# Mutating a minibinder against ribosomal protein uL24

The target was large ribosomal subunit protein uL24.

Target sequence: MHIKKGDKVIVITGKDKGKTGTVIEALPKRDRVVVEGVNIVKKHQKPTQMNPEGGITEFEAAIHVSNVMLLDPKTNKPTRVGTKIEDGKKVRVAKKSGEIIK

Starting binder: SEDEAMLAVFTDVYFYKQMAKNHRREMEEIRAAGFASAADKKRYRDLKRRVRMLEKLIRTLRRIMEMLDNGEITPEQALRMAQEAQNQ

The two are predicted to dock like this:
């Protein structure tokens, strides 16, 4: 999975198409990410010691990485991701601009 | 399936992480205001207790994810264990 926590992405398909956000959690083995403000779901919680009030809470659910594209840090446009060797290390790059994605 | 069970447990982990984050934010606001009242002090202690409980729950759920990923438990067992952890 070429998307990491902290990356800025745009949703390219589905109900949230066109939204942008920062990846706040990743599940690499399942090719899923949680993106701030994207795929908001509701969860009804019964009262517990941890949440005595209970109720309905909205939060981001994970989406499959095929639903997003990374945003080029220089141009802020959707980009495919390549790799190159920089000082003996593999780094990610925005293919079109050549900008390194940290 | 394994993928469905993993995503369900992961969703709960993320949900509780956000709850803990929100509680910590409120605790910092109370601290920054200087514990202005007895009610604020009581709220702070209650939030601190809830955060500790959430942190324990998150660790348990992450362990269940690890066990499921390693094949140590079945998807059905993972879902049951996660539910039991949340009911405490």
């Amino acid at each position: 999975m070429h998307i990491k926590k902290g990356d800025k992405v745009i949703v390219i398909t589905g109900k949230d198409k066109g939204k942008t956000g920062t990846v706040i959690e990743a599940l690499p083995k399942r090719d899923r990410v949680v993106v701030e403000g994207v795929n908001i779901v509701k969860k009804h919680q019964k009262p517990t010691q941890m949440n005595p009030e209970g109720g309905i809470t909205e939060f981001e659910a994970a989406i499959h990485v095929s639903n997003v594209m990374l945003l080029d840090p220089k141009t802020n446009k959707p980009t495919r991701v390549g790799t190159k060797i920089e000082d003996g290390k593999k780094v990610r790059v925005a293919k079109k601009s050549g900008e390194i994605i940290k | 399936s394994e993928d469905e069970a993993m995503l369900a447990v992961f969703t709960d982990v993320y949900f509780y992480k956000q709850m803990a984050k929100n509680h910590r934010r409120e605790m910092e606001e109370i601290r920054a205001a200087g514990f202005a009242s007895a009610a604020d002090k009581k709220r702070y202690r209650d939030l601190k207790r809830r955060v500790r409980m959430l942190e324990k729950l998150i660790r348990t759920l992450r362990r269940i994810m690890e066990m499921l990923d390693n094949g140590e438990i079945t998807p059905e067992q993972a879902l049951r264990m996660a539910q039991e952890a949340q009911n405490q």

The structures and binding outcomes here are all predictions, with no experimental measurements behind them.

## Around the target's 43–59 stretch

The first candidate changed R to Q at position 50, in the binder's second helix, where arginine lay against target M50 and P52. Compared with the starting design, it was predicted to preserve affinity. Glutamine kept only P52, suggesting that the other contact was dispensable. The mutation was not kept.

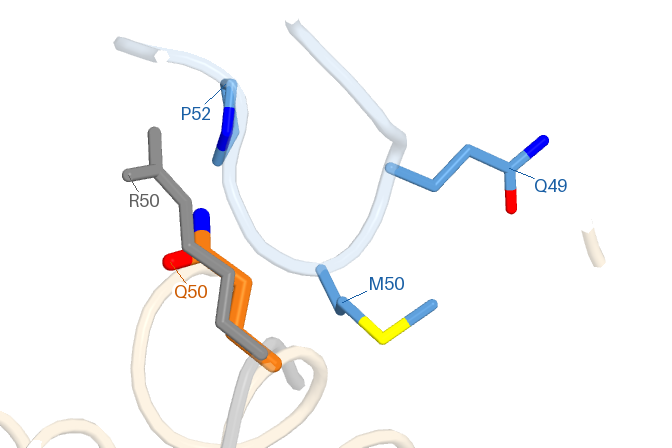
R to Q at binder position 50 near target Q49, M50 and P52, with the old side chain gray, the new one orange and target residues blue. Here and below, any dashes link polar atoms that lie close in one sampled model; a bond that most other predictions lack is treated as absent in the text.

Next came F to M at position 15, in the first helix, where the ring touched target K43, Q45, T57 and F59. Predicted affinity rose, and this became the current lead. Methionine reached the same residues, so its flexible chain may simply have fitted them better.

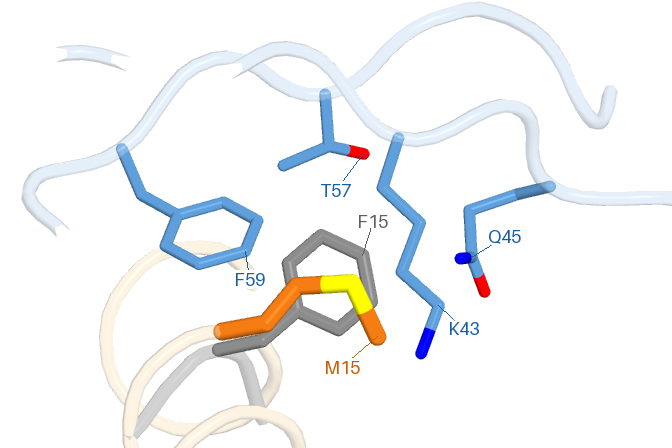
F to M at position 15, with target K43, Q45, T57 and F59.

R to G at position 43 removed a second-helix side chain that only grazed target E53. On its own, it appeared binding-neutral in the prediction and was dropped. Glycine made no steady contact, and binder R50 lost a salt bridge to E53, perhaps offset by binder Q18 meeting target F59.

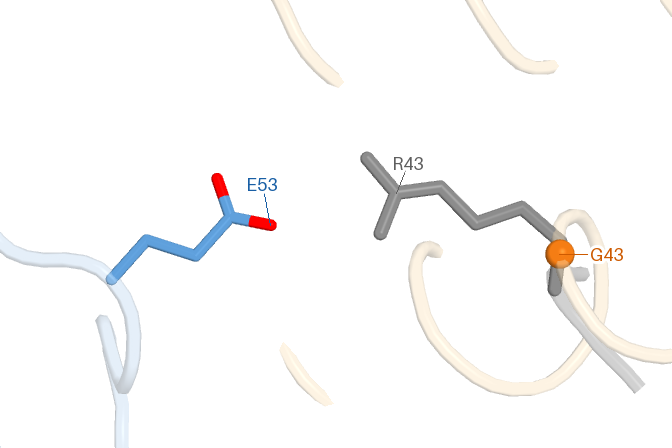
R to G at position 43, with target E53.

## Along the binder's first helix

E to M at position 2 replaced a glutamate that rested on target R30 and formed a salt bridge with it. Computed binding strength seemed level with the current lead, which stayed. Methionine still touched R30, so the charge pair probably added little.

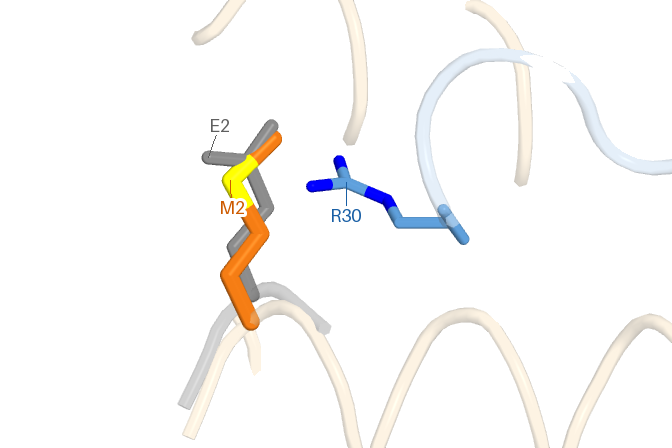
E to M at position 2, with target R30.

D to F at position 12 removed a salt bridge to target K43. It was predicted to preserve affinity and was not adopted. Phenylalanine found no steady partner. Binder Q18 gained target T57 and F59, and binder M19 gained T57, while binder Y14 lost target E60; these shifts may have cancelled out.

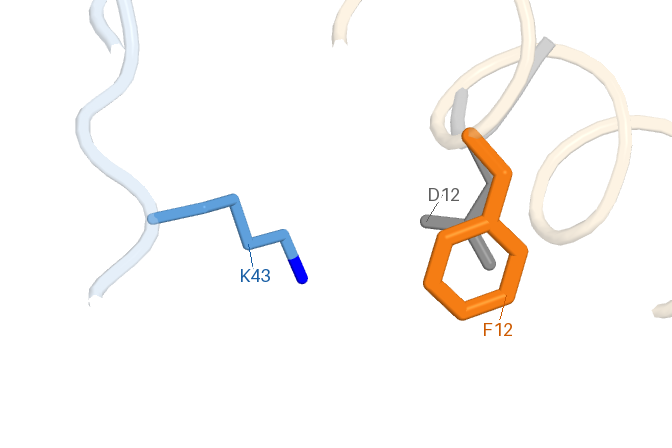
D to F at position 12, with target K43.

One candidate combined M to T at position 15 with K to R at position 17. The methionine had contacted target K43, Q45, T57 and F59, and the lysine had paired with target E25. Predicted affinity fell far below the current lead's, and both mutations were discarded. No reliable binding pose emerged. Short, branched threonine might have underfilled the site, but neither mutation could be blamed separately.

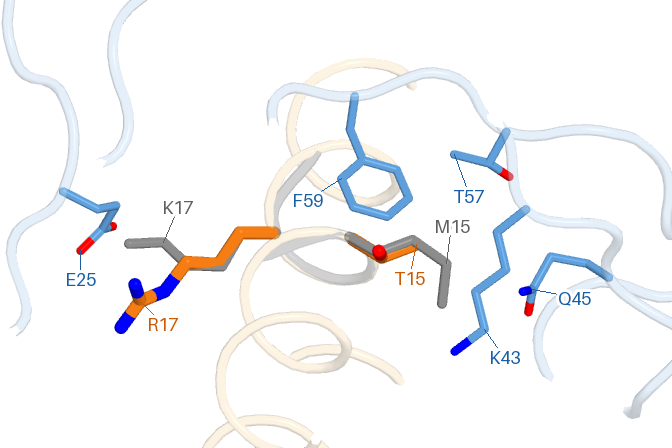
M to T at position 15 and K to R at position 17, overlaid on the earlier pose, with target E25, K43, Q45, T57 and F59.

D to L at position 3 replaced an aspartate salt-bridged to target R32. Taken alone, it appeared neutral for modelled binding and was left out. Leucine lay against target R30 and R32, while binder E2 stopped packing against R30. Nonpolar contact with the arginine stems may have compensated for the lost charge pair.

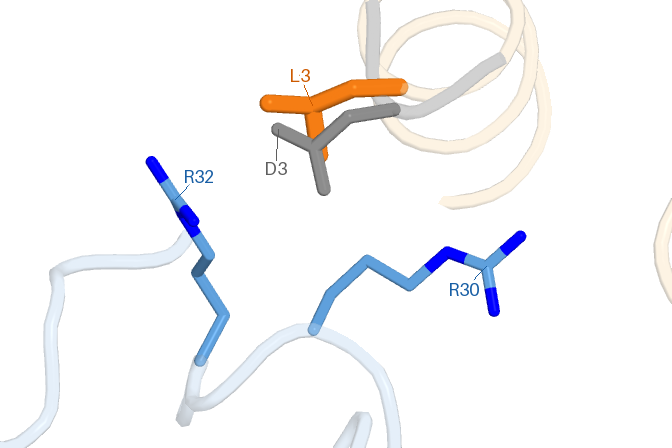
D to L at position 3, with target R30 and R32.

T to V at position 11 altered a residue resting on target F59. Predicted binding strength was far lower than for the current lead, so threonine stayed. The variant could not be placed confidently on the target. Valine merely swaps a hydroxyl for a methyl, and the contacts did not explain so large an effect.

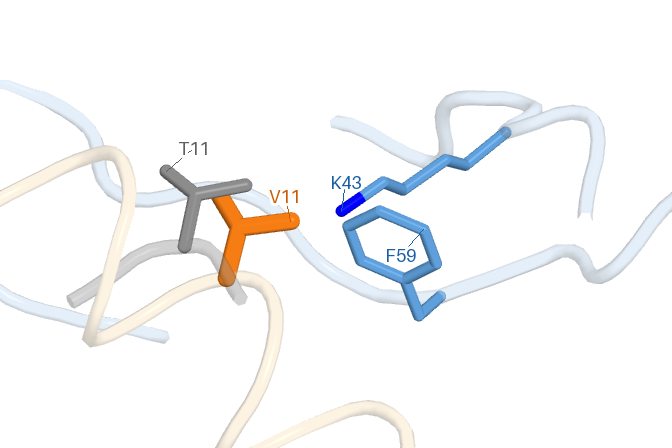
T to V at position 11, with target K43 and F59.

D to Y at position 12 came together with M to I at position 19. The aspartate had paired with target K43, and the methionine had touched target N51. The combination was predicted to enhance affinity and became the current lead. Tyrosine had no steady contact, while isoleucine kept N51 and added target T57. Binder Q18 gained target T57 and F59, binder Y14 moved its hydrogen bond from target E60 to E25, and binder K17 lost its bridge to E25. Better packing may have helped, but similar shifts had accompanied the neutral phenylalanine at position 12, and neither mutation was tested alone.

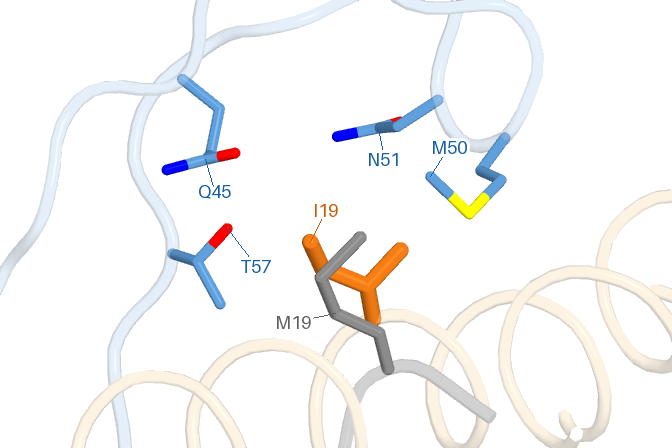
M to I at position 19, with target Q45, M50, N51 and T57.

## Arginines on the binder's second helix

R to Q at position 50 returned, with the arginine now touching target M50 and P52 and bridging to target E53. Relative to the current lead, predicted affinity was neither raised nor lowered, and arginine stayed. Glutamine kept both packing contacts without the bridge, which therefore seemed expendable.

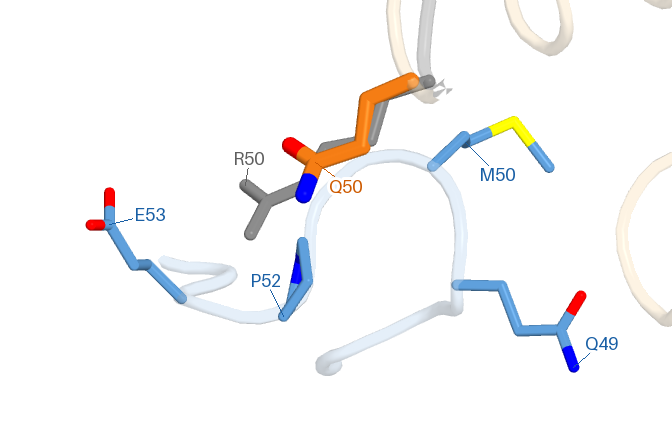
R to Q at position 50, with target Q49, M50, P52 and E53.

R to K at position 62 changed a salt-bridge partner of target E25. By itself, it appeared to disfavor predicted binding and was rejected. Lysine made no lasting contact, binder K17 paired with E25 instead, and binder Y14 turned back to target E60. Arginine's longer reach and forked tip probably mattered beyond its charge.

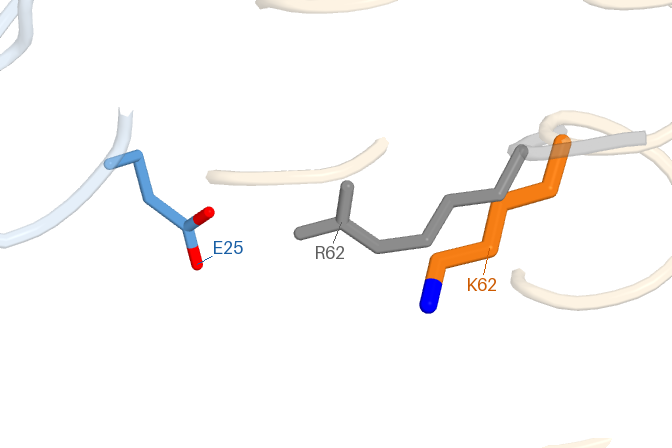
R to K at position 62, with target E25.

## The target's strand surface and flanking loops

F to L at position 10 shrank a first-helix residue that covered target E25, L27, V34 and A62. Computed binding strength seemed higher than for the current lead, and the mutation was carried forward. Leucine touched only L27, but binder D3 gained a salt bridge to target R30, and binder D69 a backbone hydrogen bond with target K29. Less bulk may have let the binder settle against that loop.

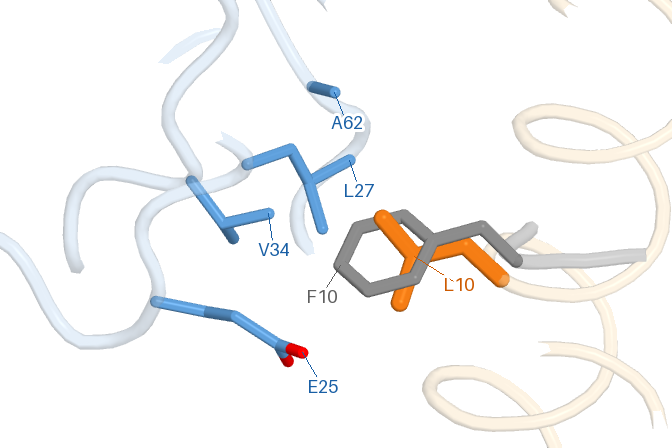
F to L at position 10, with target E25, L27, V34 and A62.

Y to A at position 14 was paired with Y to L at position 16. Binder Y14 had covered target I24, E25, V34 and F59 and hydrogen-bonded to E25, whereas Y16 only brushed target Q45. The pair was predicted to reduce affinity and was dropped. Alanine retained just F59, and leucine had no steady partner. Lost packing at position 14 was a plausible cause, though not an isolated one.

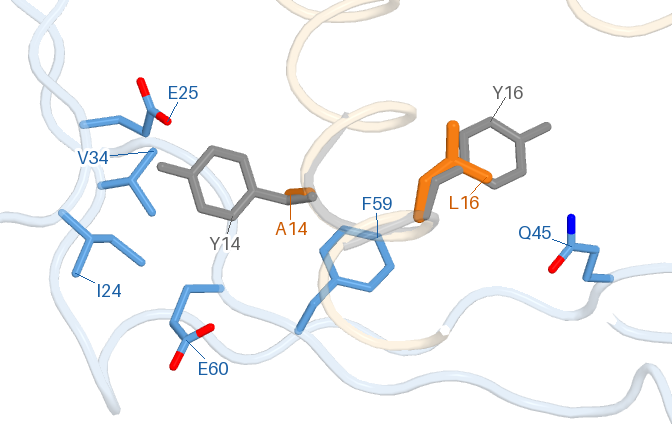
Y to A at position 14 and Y to L at position 16, with target I24, E25, V34, Q45, F59 and E60.

Another candidate changed both helices: M to E at position 6, which had touched target R30, and M to Y at position 53, which had touched target Q49 and M50. Predicted affinity was greatly lowered, and the current lead stood. Glutamate added a salt bridge to R30, tyrosine kept only M50, and the binder lost contacts to target R32, I24 and N51 elsewhere. New charge pairs apparently could not make up for the disturbed fit, whichever mutation caused it.

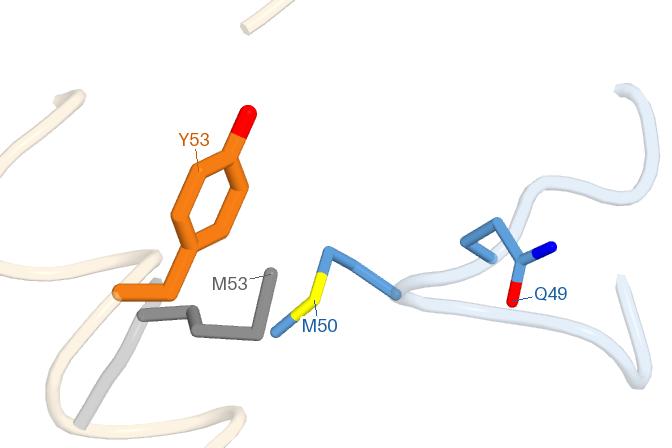
M to Y at position 53, with target Q49 and M50.

E to M at position 2 was tried again, removing the salt bridge to target R30. On its own, it appeared neutral for computed binding and was not kept. Methionine lay against R30 as binder M6 lost that contact, and binder D69 gained a bridge to target K29, possibly an even trade.

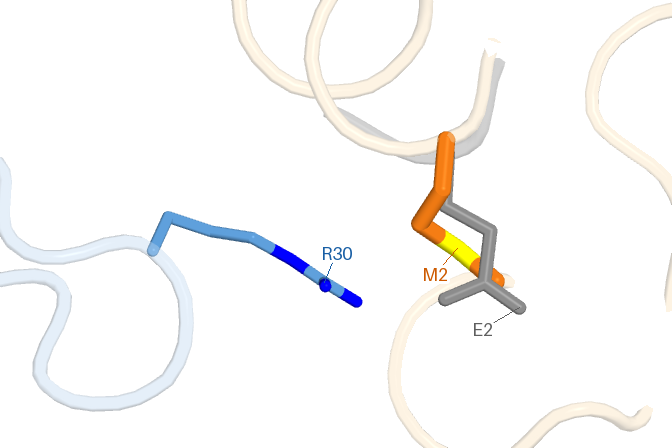
E to M at position 2, with target R30.

M to Q at position 15 put an amide where methionine had met target K43, Q45, T57 and F59. Modelled binding strength seemed lower than for the current lead, so methionine stayed. Glutamine hydrogen-bonded to Q45 but lost T57, suggesting that nonpolar packing was worth more here than a polar bond.

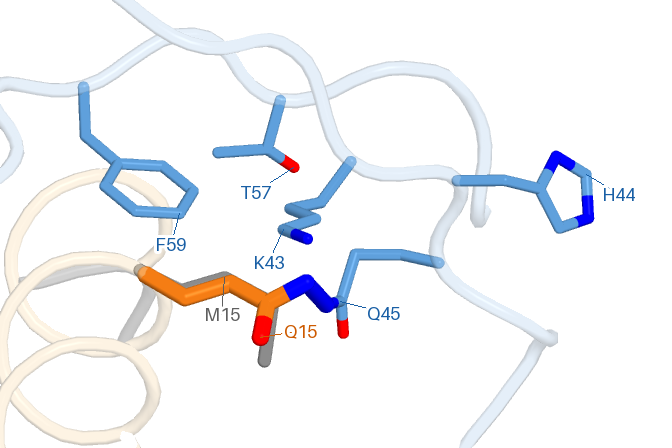
M to Q at position 15, with target K43, H44, Q45, T57 and F59.

Y to M at position 14 replaced the ring lying on target I24, E25, V34 and F59, along with the hydroxyl bonded to E25. It was predicted to enhance affinity and became the current lead. Methionine kept those partners without the hydrogen bond. Binder L10 gained target E25 and V34, and binder M6 gained target L27, although some contacts to target R32 and M50 were lost. A slimmer chain probably let the helix sit more snugly while filling space that alanine could not.

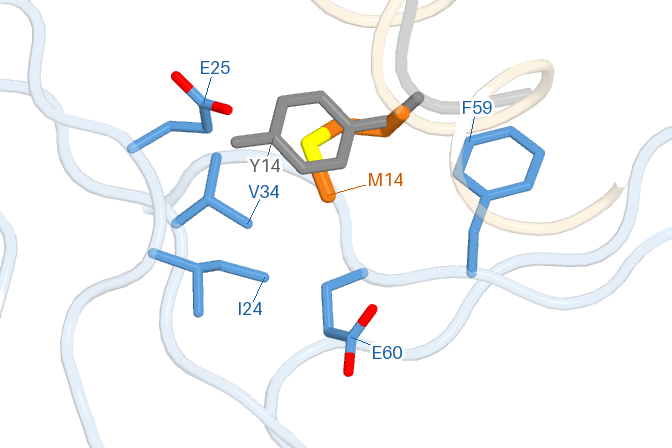
Y to M at position 14, with target I24, E25, V34, F59 and E60.

L to A at position 7 was combined with L to P at position 54. The first leucine had skimmed target L27, R32 and A62, and the second had rested on target M50. Predicted affinity dropped sharply, and neither mutation was kept. Alanine had no steady contact, and proline still touched M50. Proline lacks the backbone NH that a helix relies on and may have distorted the second helix, though its effect was not separated from alanine's.

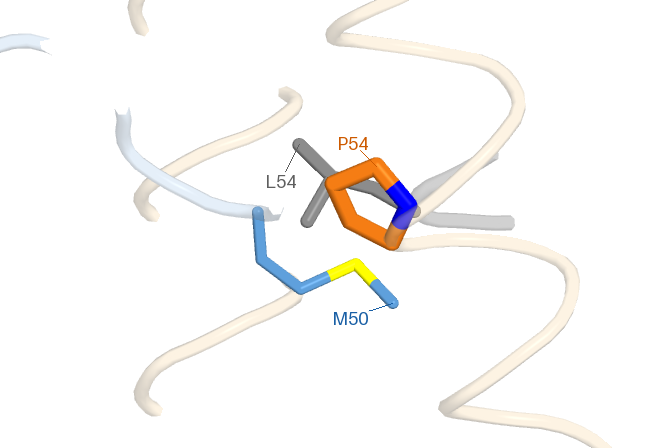
L to P at position 54, with target M50.

## The interface as a whole

The best design was the candidate that introduced Y to M at position 14. It also carried F to L at position 10, D to Y at position 12, F to M at position 15 and M to I at position 19, and its predicted binding was far better than the starting design's.

Final sequence: SEDEAMLAVLTYVMMYKQIAKNHRREMEEIRAAGFASAADKKRYRDLKRRVRMLEKLIRTLRRIMEMLDNGEITPEQALRMAQEAQNQ

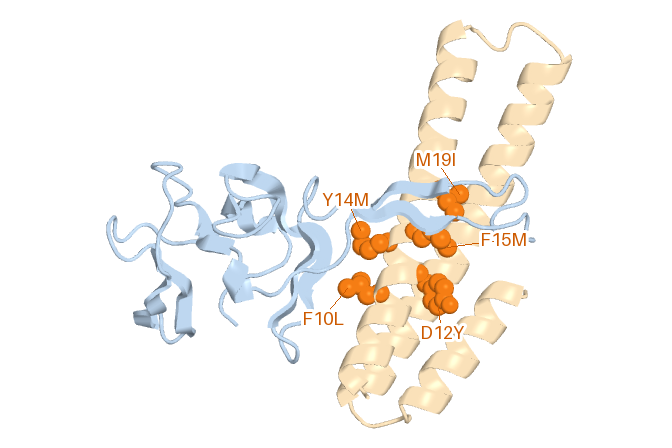
The final complex, with the target pale blue, the binder pale orange and side chains that differ from the start as orange spheres.

The predictions favored medium-sized, nonaromatic hydrophobic side chains at the center of the binder's first helix: L10 against target E25, L27 and V34, M14 against target I24, E25, V34 and F59, and M15 against target K43, Q45, T57 and F59. They also favored keeping binder T11 on target F59 and binder R62 paired with target E25. Binder Y12 and I19 were supported only as a pair.

Around that center, binder M6 covered target L27 and R30, and binder M53, L54 and L57 gathered on target M50, though none was tested individually. Binder charges at positions 2, 3, 12, 43 and 50 each looked replaceable.

The predictions argued against polar residues at binder position 15, and against even the conservative valine at 11 or lysine at 62. With less certainty, since they came from paired mutations, the results also discouraged alanine at 14, glutamate at 6, tyrosine at 53 and proline within the second helix. Overall, the modelled interface rewarded a close nonpolar fit more than added bulk or extra polar bonds.